Fitting a minibinder to ribonuclease HII

A tryptophan, with its broad double ring, is the most distinctive residue of this site on bacterial ribonuclease HII, an enzyme that cuts RNA paired with DNA. The binder has 64 residues, arranged as two helices joined by a loop.

Target sequence: MNKVVVGLDEVGRGCIAGPVVAAAVILDDEKPIDGLMDSKKLTKKRREVLAQQIIESAKAWSIGRAEVAEIDEINILQASLLAMKRAFDGLDIKAGYAKVDGTFYPDIDLPGKCIKGGDNLVAEISAASIIAKVYRDEQMALLDVLYPGYGLSKHAGYPTPDHKMKLAQQGVISIYRQSFSPVRKLLP

Starting binder: SPELARKIKQLEEDVFEVMYKKTAYNLSLSHATKDKKIYKEDKREWEEAQEKFKKTLKEIRRLQ

Modelled complex:
Amino acid sequence: MNKVVVGLDEVGRGCIAGPVVAAAVILDDEKPIDGLMDSKKLTKKRREVLAQQIIESAKAWSIGRAEVAEIDEINILQASLLAMKRAFDGLDIKAGYAKVDGTFYPDIDLPGKCIKGGDNLVAEISAASIIAKVYRDEQMALLDVLYPGYGLSKHAGYPTPDHKMKLAQQGVISIYRQSFSPVRKLLP
Amino acid sequence: SPELARKIKQLEEDVFEVMYKKTAYNLSLSHATKDKKIYKEDKREWEEAQEKFKKTLKEIRRLQ
């Protein structure tokens, strides 16, 4: 009877640019990680420290992405679920039960449940949330270097007023989700 | 210019390569018993990807 728990979460669903990123994490009871359940009050530096601890101490973890073109093709809900499926499929240890943040369960062949606010309630979900966010923030920072002037390293692709203003000024480029309203309104 | 467009495409590929090599290095950390030889090679490859990204970026800025 396999009682190994995998936690799943995604980040970037509300962004107008960049991929949605998910993570799957199986924690190791013999290598506990302090501070996971306090994730909503994490500074950037503390989150990066916890992410490194998870990467080094978890029994298994994996990252999954759904790219902008996929988001535009199948919508953001389905892309988020696809990213979580990809993160799950990338694990090299078998889980017996999944705990998924939110309300919708990905297309994985494993019993489990969705837990609203799970990143504050379940250590494995909190760990997944942390490594997914650190991963995605780093990718957006690299894209900011490639495409300066949009502010991608500051807002990570979220539709802040400054972001929307700069997008209107500089124009839509390949990393924007064309199916999302603020972007679609700028297309011919 | 065609040269600038080609270098921008290269920089996009460099972004993916940096993220890919970082993931590989991080995986070697989680699977190794901290054997320094195995993950040091993955770390070096990630650092090389970062240096390539920086080099391509410098070339783009010189063309602008």

Every structure and binding effect described here is computed, and none has been measured. Each mutant is made from, and compared with, the best design so far, called the baseline.

Q: Lys22, in the binder's first helix, forms a salt bridge with target Glu138. Is p.Lys22Tyr at least as good as the baseline?

A: No, it is predicted to fall short, so Lys22 stays. The mutant cannot be placed reliably on the target, but losing the charge that paired with Glu138 is a likely cause.

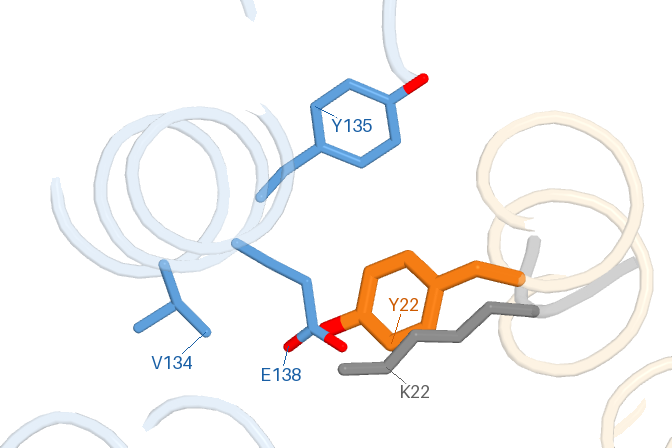
The p.Lys22Tyr site, with the old side chain gray, the new one orange, and target Val134, Tyr135 and Glu138 blue. Dashes in these pictures mark polar contacts in a single prediction; the text counts only contacts that most of the models share.

Q: Leu29, at the end of the first helix, only grazes target Gln52 and Glu56. Is p.Leu29Asp harmful or helpful?

A: Harmful, by prediction, and it is set aside. No dependable pose emerges, though an acid near Glu56 could well be repelled.

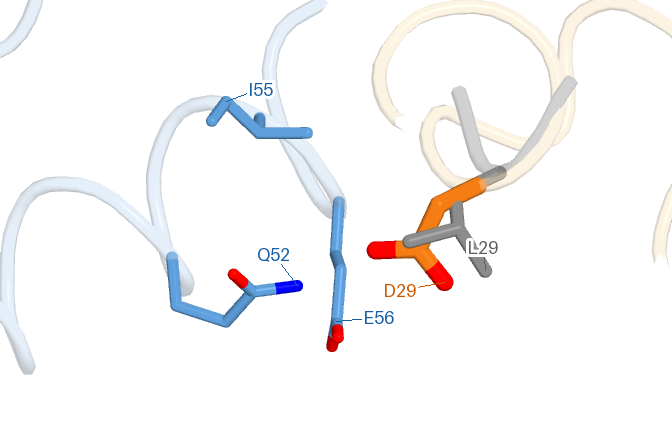
The p.Leu29Asp mutant laid onto the earlier pose, beside target Gln52, Ile55 and Glu56.

Q: Phe16, midway along the first helix, brushes target Arg65, Glu67 and Gln139. Will the target be bound less tightly after p.Phe16Leu?

A: No, predicted binding is far tighter, and this becomes the baseline. Leucine makes only light contact with Arg65 and Gln139. A smaller nonpolar side chain may fit more easily, but the contacts do not explain so large a gain.

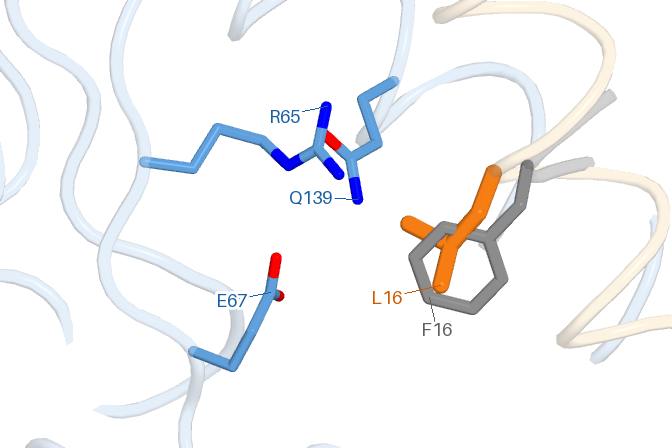
The p.Phe16Leu site with target Arg65, Glu67 and Gln139.

Q: Phe53, in the binder's second helix, rests on target Leu142 and Val145. Would skipping p.Phe53Met mean missing a better binder?

A: No, skip it; computed binding declines. Methionine reaches the same two residues, but the binder shifts. Its Leu11, Val15 and Leu29 gain contacts, while its Ile8 and Glu12 lose hold of target Tyr147, including a hydrogen bond from Glu12. The rigid ring may help set the binder's position.

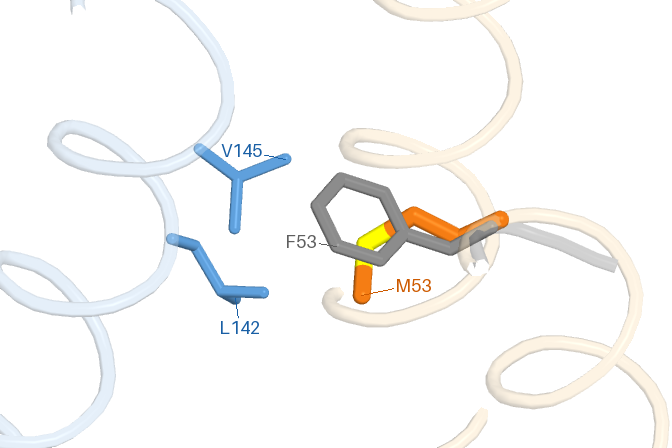
The p.Phe53Met site with target Leu142 and Val145, the old binder laid onto the new pose.

Q: Leu27, in the first helix, lies against the target's tryptophan, Trp61. Would binding be better or worse after p.Leu27Ala?

A: Worse, as modelled, so leucine stays. Alanine hardly reaches the ring and probably leaves more of its nonpolar surface exposed to water.

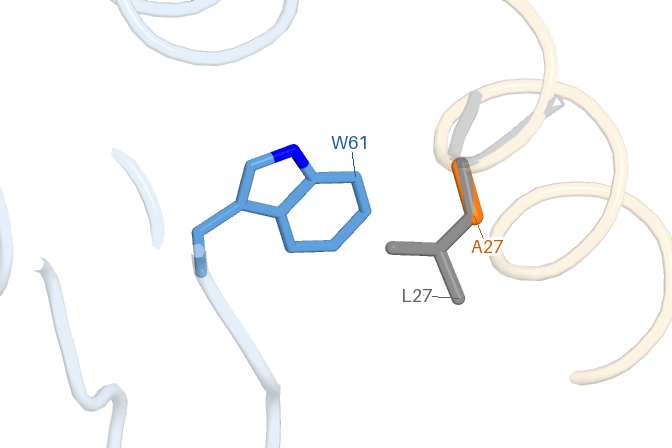
The p.Leu27Ala site with target Trp61.

Q: Tyr20, also in the first helix, has no lasting contact with the target. Does p.Tyr20Asp raise binding?

A: It is predicted to, and it joins the baseline. The aspartate forms a salt bridge with target Arg65, so the gain plausibly comes from giving that positive charge a partner.

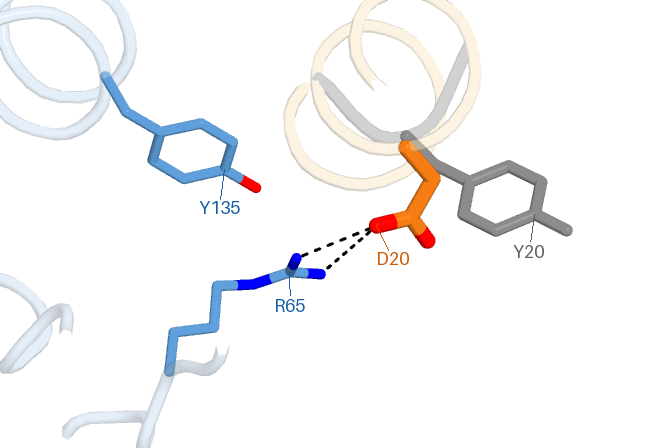
The p.Tyr20Asp site with target Arg65 and Tyr135.

Q: Ser30, in the binder's loop, skims target Ile55 and Trp61. Does p.Ser30Arg measure up to the baseline?

A: Yes, it roughly matches it in predicted binding, and the baseline is unchanged. Arginine lies against Trp61, hydrogen-bonds to the backbone of target Lys59 and pairs with target Asp92. The cost of immobilizing a long side chain and stripping away its water may cancel these gains.

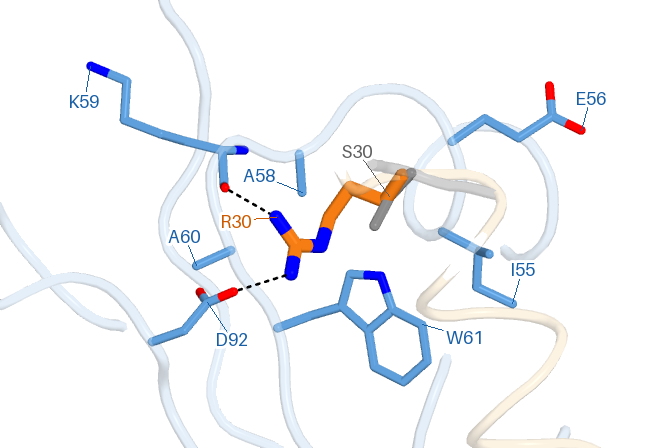
The p.Ser30Arg site with target residues including Lys59, Trp61 and Asp92.

Q: Binder Leu27 covers target Trp61, while binder Arg61, in the second helix, hydrogen-bonds to the backbone of target Val145. Does combining p.Leu27Lys with p.Arg61Lys help or harm the complex?

A: The predicted harm is large, and neither is kept. Lys27 contacts target Trp61 and Ser62 and hydrogen-bonds to the backbone of target Gly90, but binder Lys61 makes no stable contact. Partly burying a charge, losing arginine's hydrogen bond, or both could be responsible.

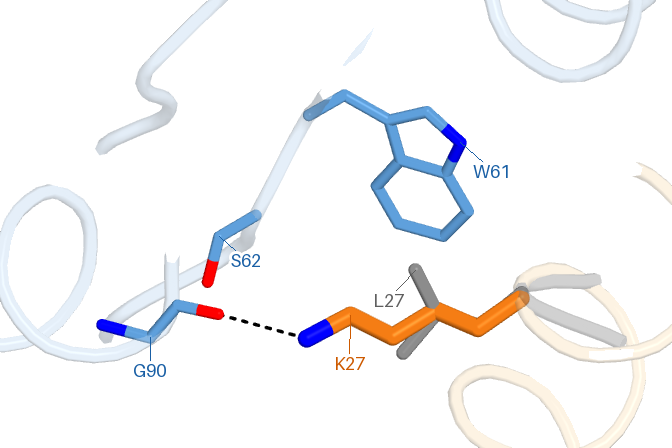
The p.Leu27Lys site with target Trp61, Ser62 and Gly90.

Q: In the first helix, Met19 nestles among target Tyr135, Glu138, Gln139 and Leu142, and Asn26 meets target Ile55 and Trp61. Will p.Met19Tyr with p.Asn26Leu loosen binding?

A: Yes, binding is expected to be much weaker, and both are rejected. The mutant has no trustworthy pose. Tyrosine may be too bulky for methionine's niche, but the two mutations cannot be judged separately.

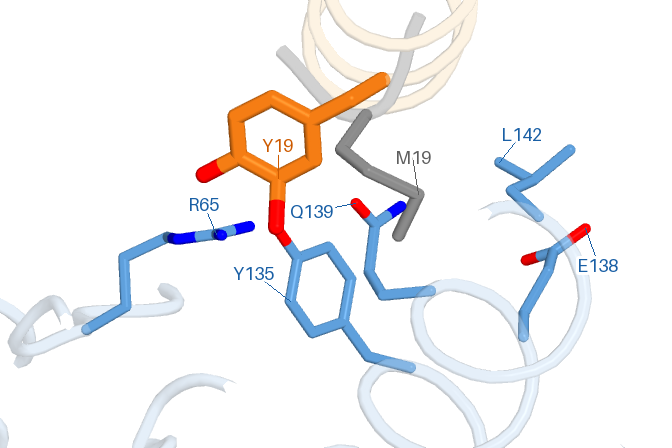
The p.Met19Tyr site with target Arg65, Tyr135, Glu138, Gln139 and Leu142.

Q: Val18, in the first helix, leans on target Leu142. Would leaving out p.Val18Ile cost us a better binder?

A: No, modelled binding is about the same, so valine remains. Isoleucine also meets Leu142, while binder Phe53 loses its contact there, perhaps an even trade.

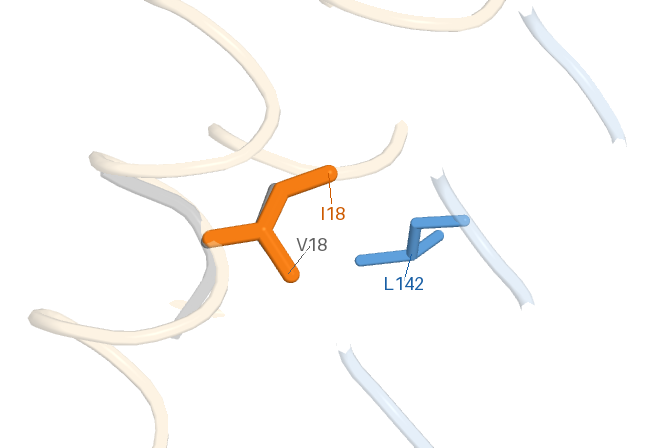
The p.Val18Ile site with target Leu142.

Q: Binder Lys22 pairs with target Glu138, and binder Leu27 sits on target Trp61. Is binding better or worse with p.Lys22Arg and p.Leu27Tyr together?

A: Worse, the prediction says, and the baseline stands. Arginine keeps the salt bridge, tyrosine keeps the Trp61 contact and hydrogen-bonds to target Asp92, and binder Ser30 now rests on target Ile55. These contacts do not account for the decline.

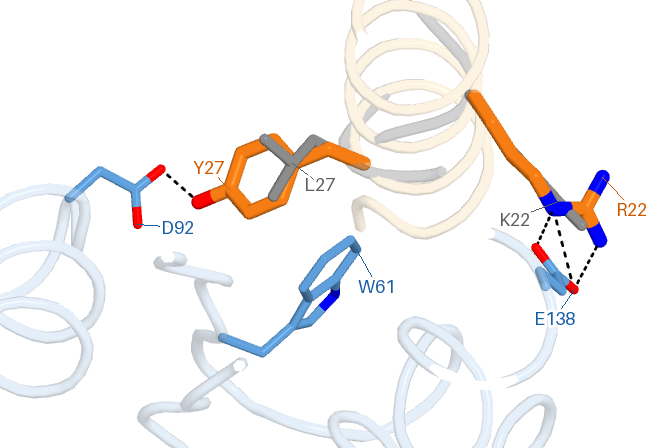
The p.Leu27Tyr and p.Lys22Arg sites with target Trp61, Asp92 and Glu138.

Q: His31, in the binder's loop, just reaches target Asp92. Does p.His31Lys strengthen binding?

A: It doesn't; computed binding drops sharply, so histidine stays. Lysine does form a salt bridge with Asp92, which leaves the loss unexplained. An attractive charge pair is no guarantee of a better design.

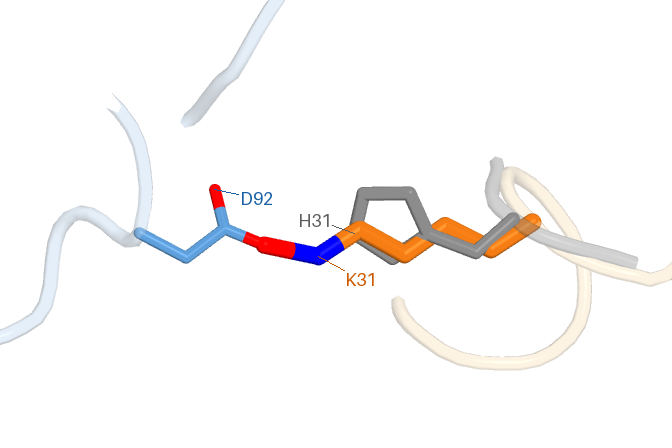
The p.His31Lys site with target Asp92.

Q: Binder Leu16 lightly touches target Arg65, Glu67 and Gln139. Does p.Leu16Glu clear the bar set by the baseline?

A: No, it is predicted to fall far short and is discarded. The new carboxylate lies close to that of Glu67, and their repulsion probably outweighs any attraction to Arg65.

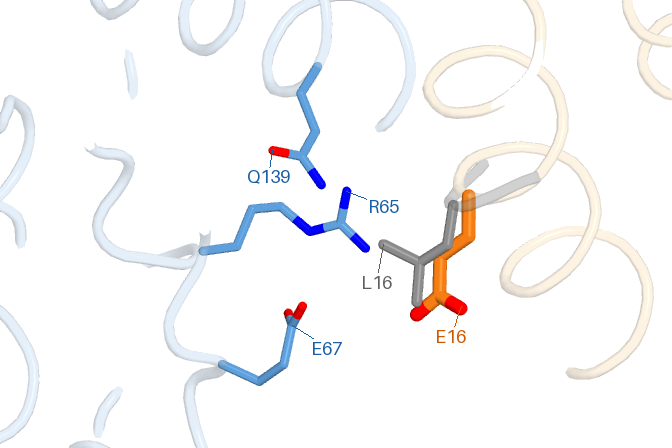
The p.Leu16Glu site with target Arg65, Glu67 and Gln139.

Q: Tyr39, in the binder's second helix, makes no persistent contact with the target. Is p.Tyr39Glu harmful or helpful?

A: Helpful, as computed, and it is carried forward. Glutamate makes no persistent contact either, so the interface offers no explanation. An effect on the binder's own helix or its overall charge is possible.

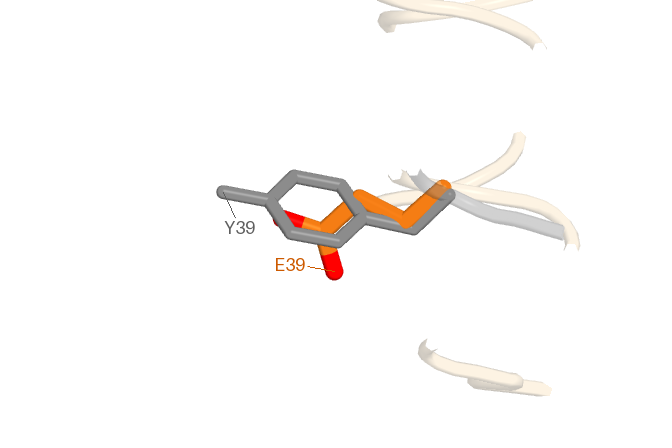
The p.Tyr39Glu site, with no target residue near enough to draw.

Q: Binder Met19 sits among target Tyr135, Glu138, Gln139 and Leu142, and binder Asn26 against target Ile55 and Trp61. Will the target be held less tightly after p.Met19Leu with p.Asn26Val?

A: Yes, far less tightly by prediction, and neither is adopted. With no reliable pose, the cause is uncertain. Branched leucine may fit less well than flexible methionine, or valine may be a poor substitute for polar asparagine.

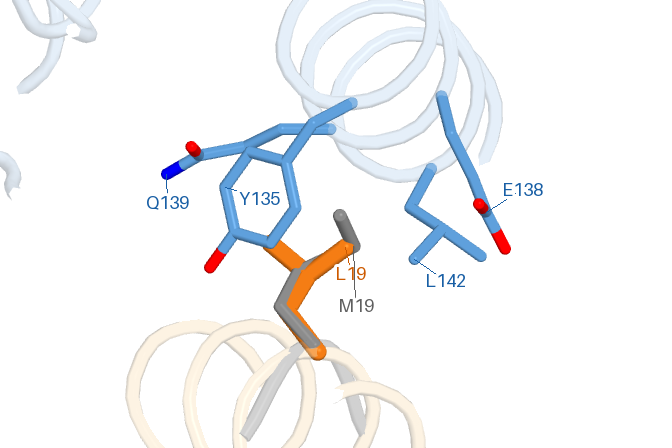
The p.Met19Leu site with target Tyr135, Glu138, Gln139 and Leu142.

Q: Binder Leu16 still only grazes target Arg65, Glu67 and Gln139. Would passing over p.Leu16Ile mean missing an improvement?

A: No, expected binding is similar, and leucine stays. Isoleucine settles against Arg65. The position seems to suit a medium nonpolar side chain, with either branching pattern, better than a ring or an acid.

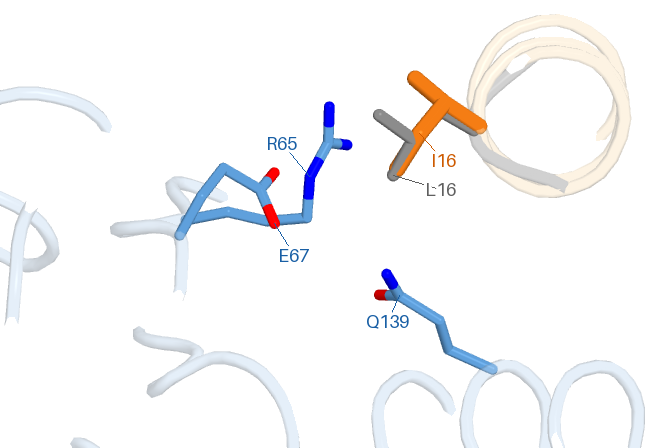
The p.Leu16Ile site with target Arg65, Glu67 and Gln139.

Q: Leu11, in the first helix, rests on target Leu146, and binder Ser30 now brushes target Glu56. Would binding be better or worse after p.Leu11Gly with p.Ser30Arg?

A: Better, as modelled, and both enter the baseline. Glycine scarcely reaches Leu146, while arginine lies on target Trp61 and pairs with target Asp92. Binder His31 gains packing and a backbone-to-backbone hydrogen bond with Glu56, and binder Phe53 gains contact with Leu146. The binder may settle more closely at both ends, but neither mutation can take the credit: arginine alone is about neutral on an earlier baseline, and glycine is untested alone.

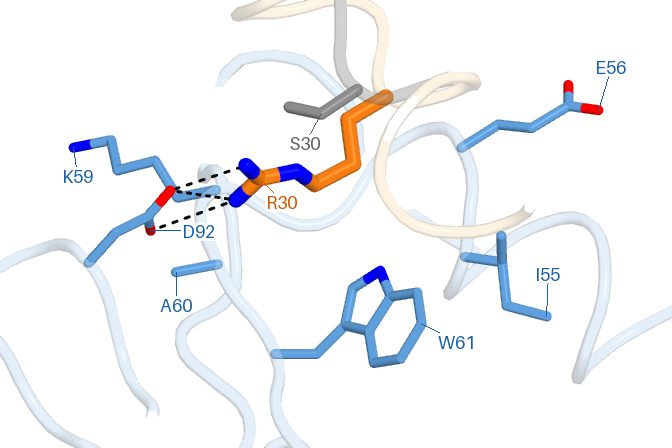
The p.Ser30Arg site with target residues including Glu56, Trp61 and Asp92.

The best design overall carries p.Leu11Gly, p.Phe16Leu, p.Tyr20Asp, p.Ser30Arg and p.Tyr39Glu, and is predicted to bind far better than the start.

Final binder: SPELARKIKQGEEDVLEVMDKKTAYNLSLRHATKDKKIEKEDKREWEEAQEKFKKTLKEIRRLQ

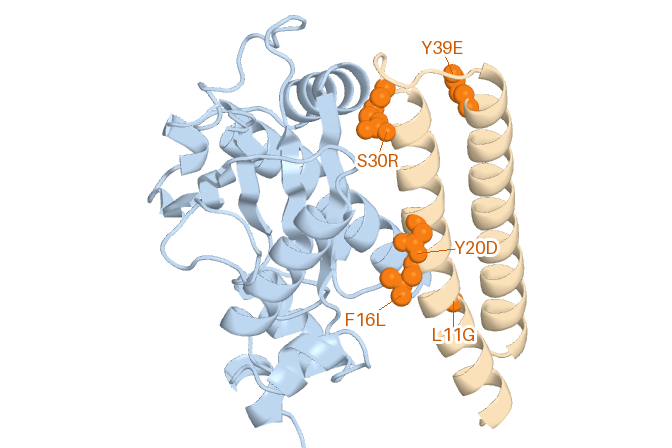
The final complex, with the target pale blue, the binder pale orange and the changed side chains as orange spheres.

The predictions favor a binder that covers two nonpolar patches. At target Trp61, that means binder Thr23, Asn26 and Leu27, with alanine apparently too small at 27. Around target Leu142, Val145 and Leu146, it means binder Val15, Met19, Leu57, valine or isoleucine at 18, and phenylalanine over methionine at 53. Binder Ile8 and Glu12 extend the interface to target Tyr147.

Around these patches, the predictions favor binder Lys22 opposite target Glu138, binder Asp20 opposite target Arg65, and leucine or isoleucine at binder position 16. They also favor the binder's Arg30 together with Gly11, and its Glu39 away from the interface. They argue against acids at binder positions 16 and 29, which neighbor target glutamates, against tyrosine at 22 or lysine at 31, and against the paired replacements tried at 19 and 26, 22 and 27, and 27 and 61.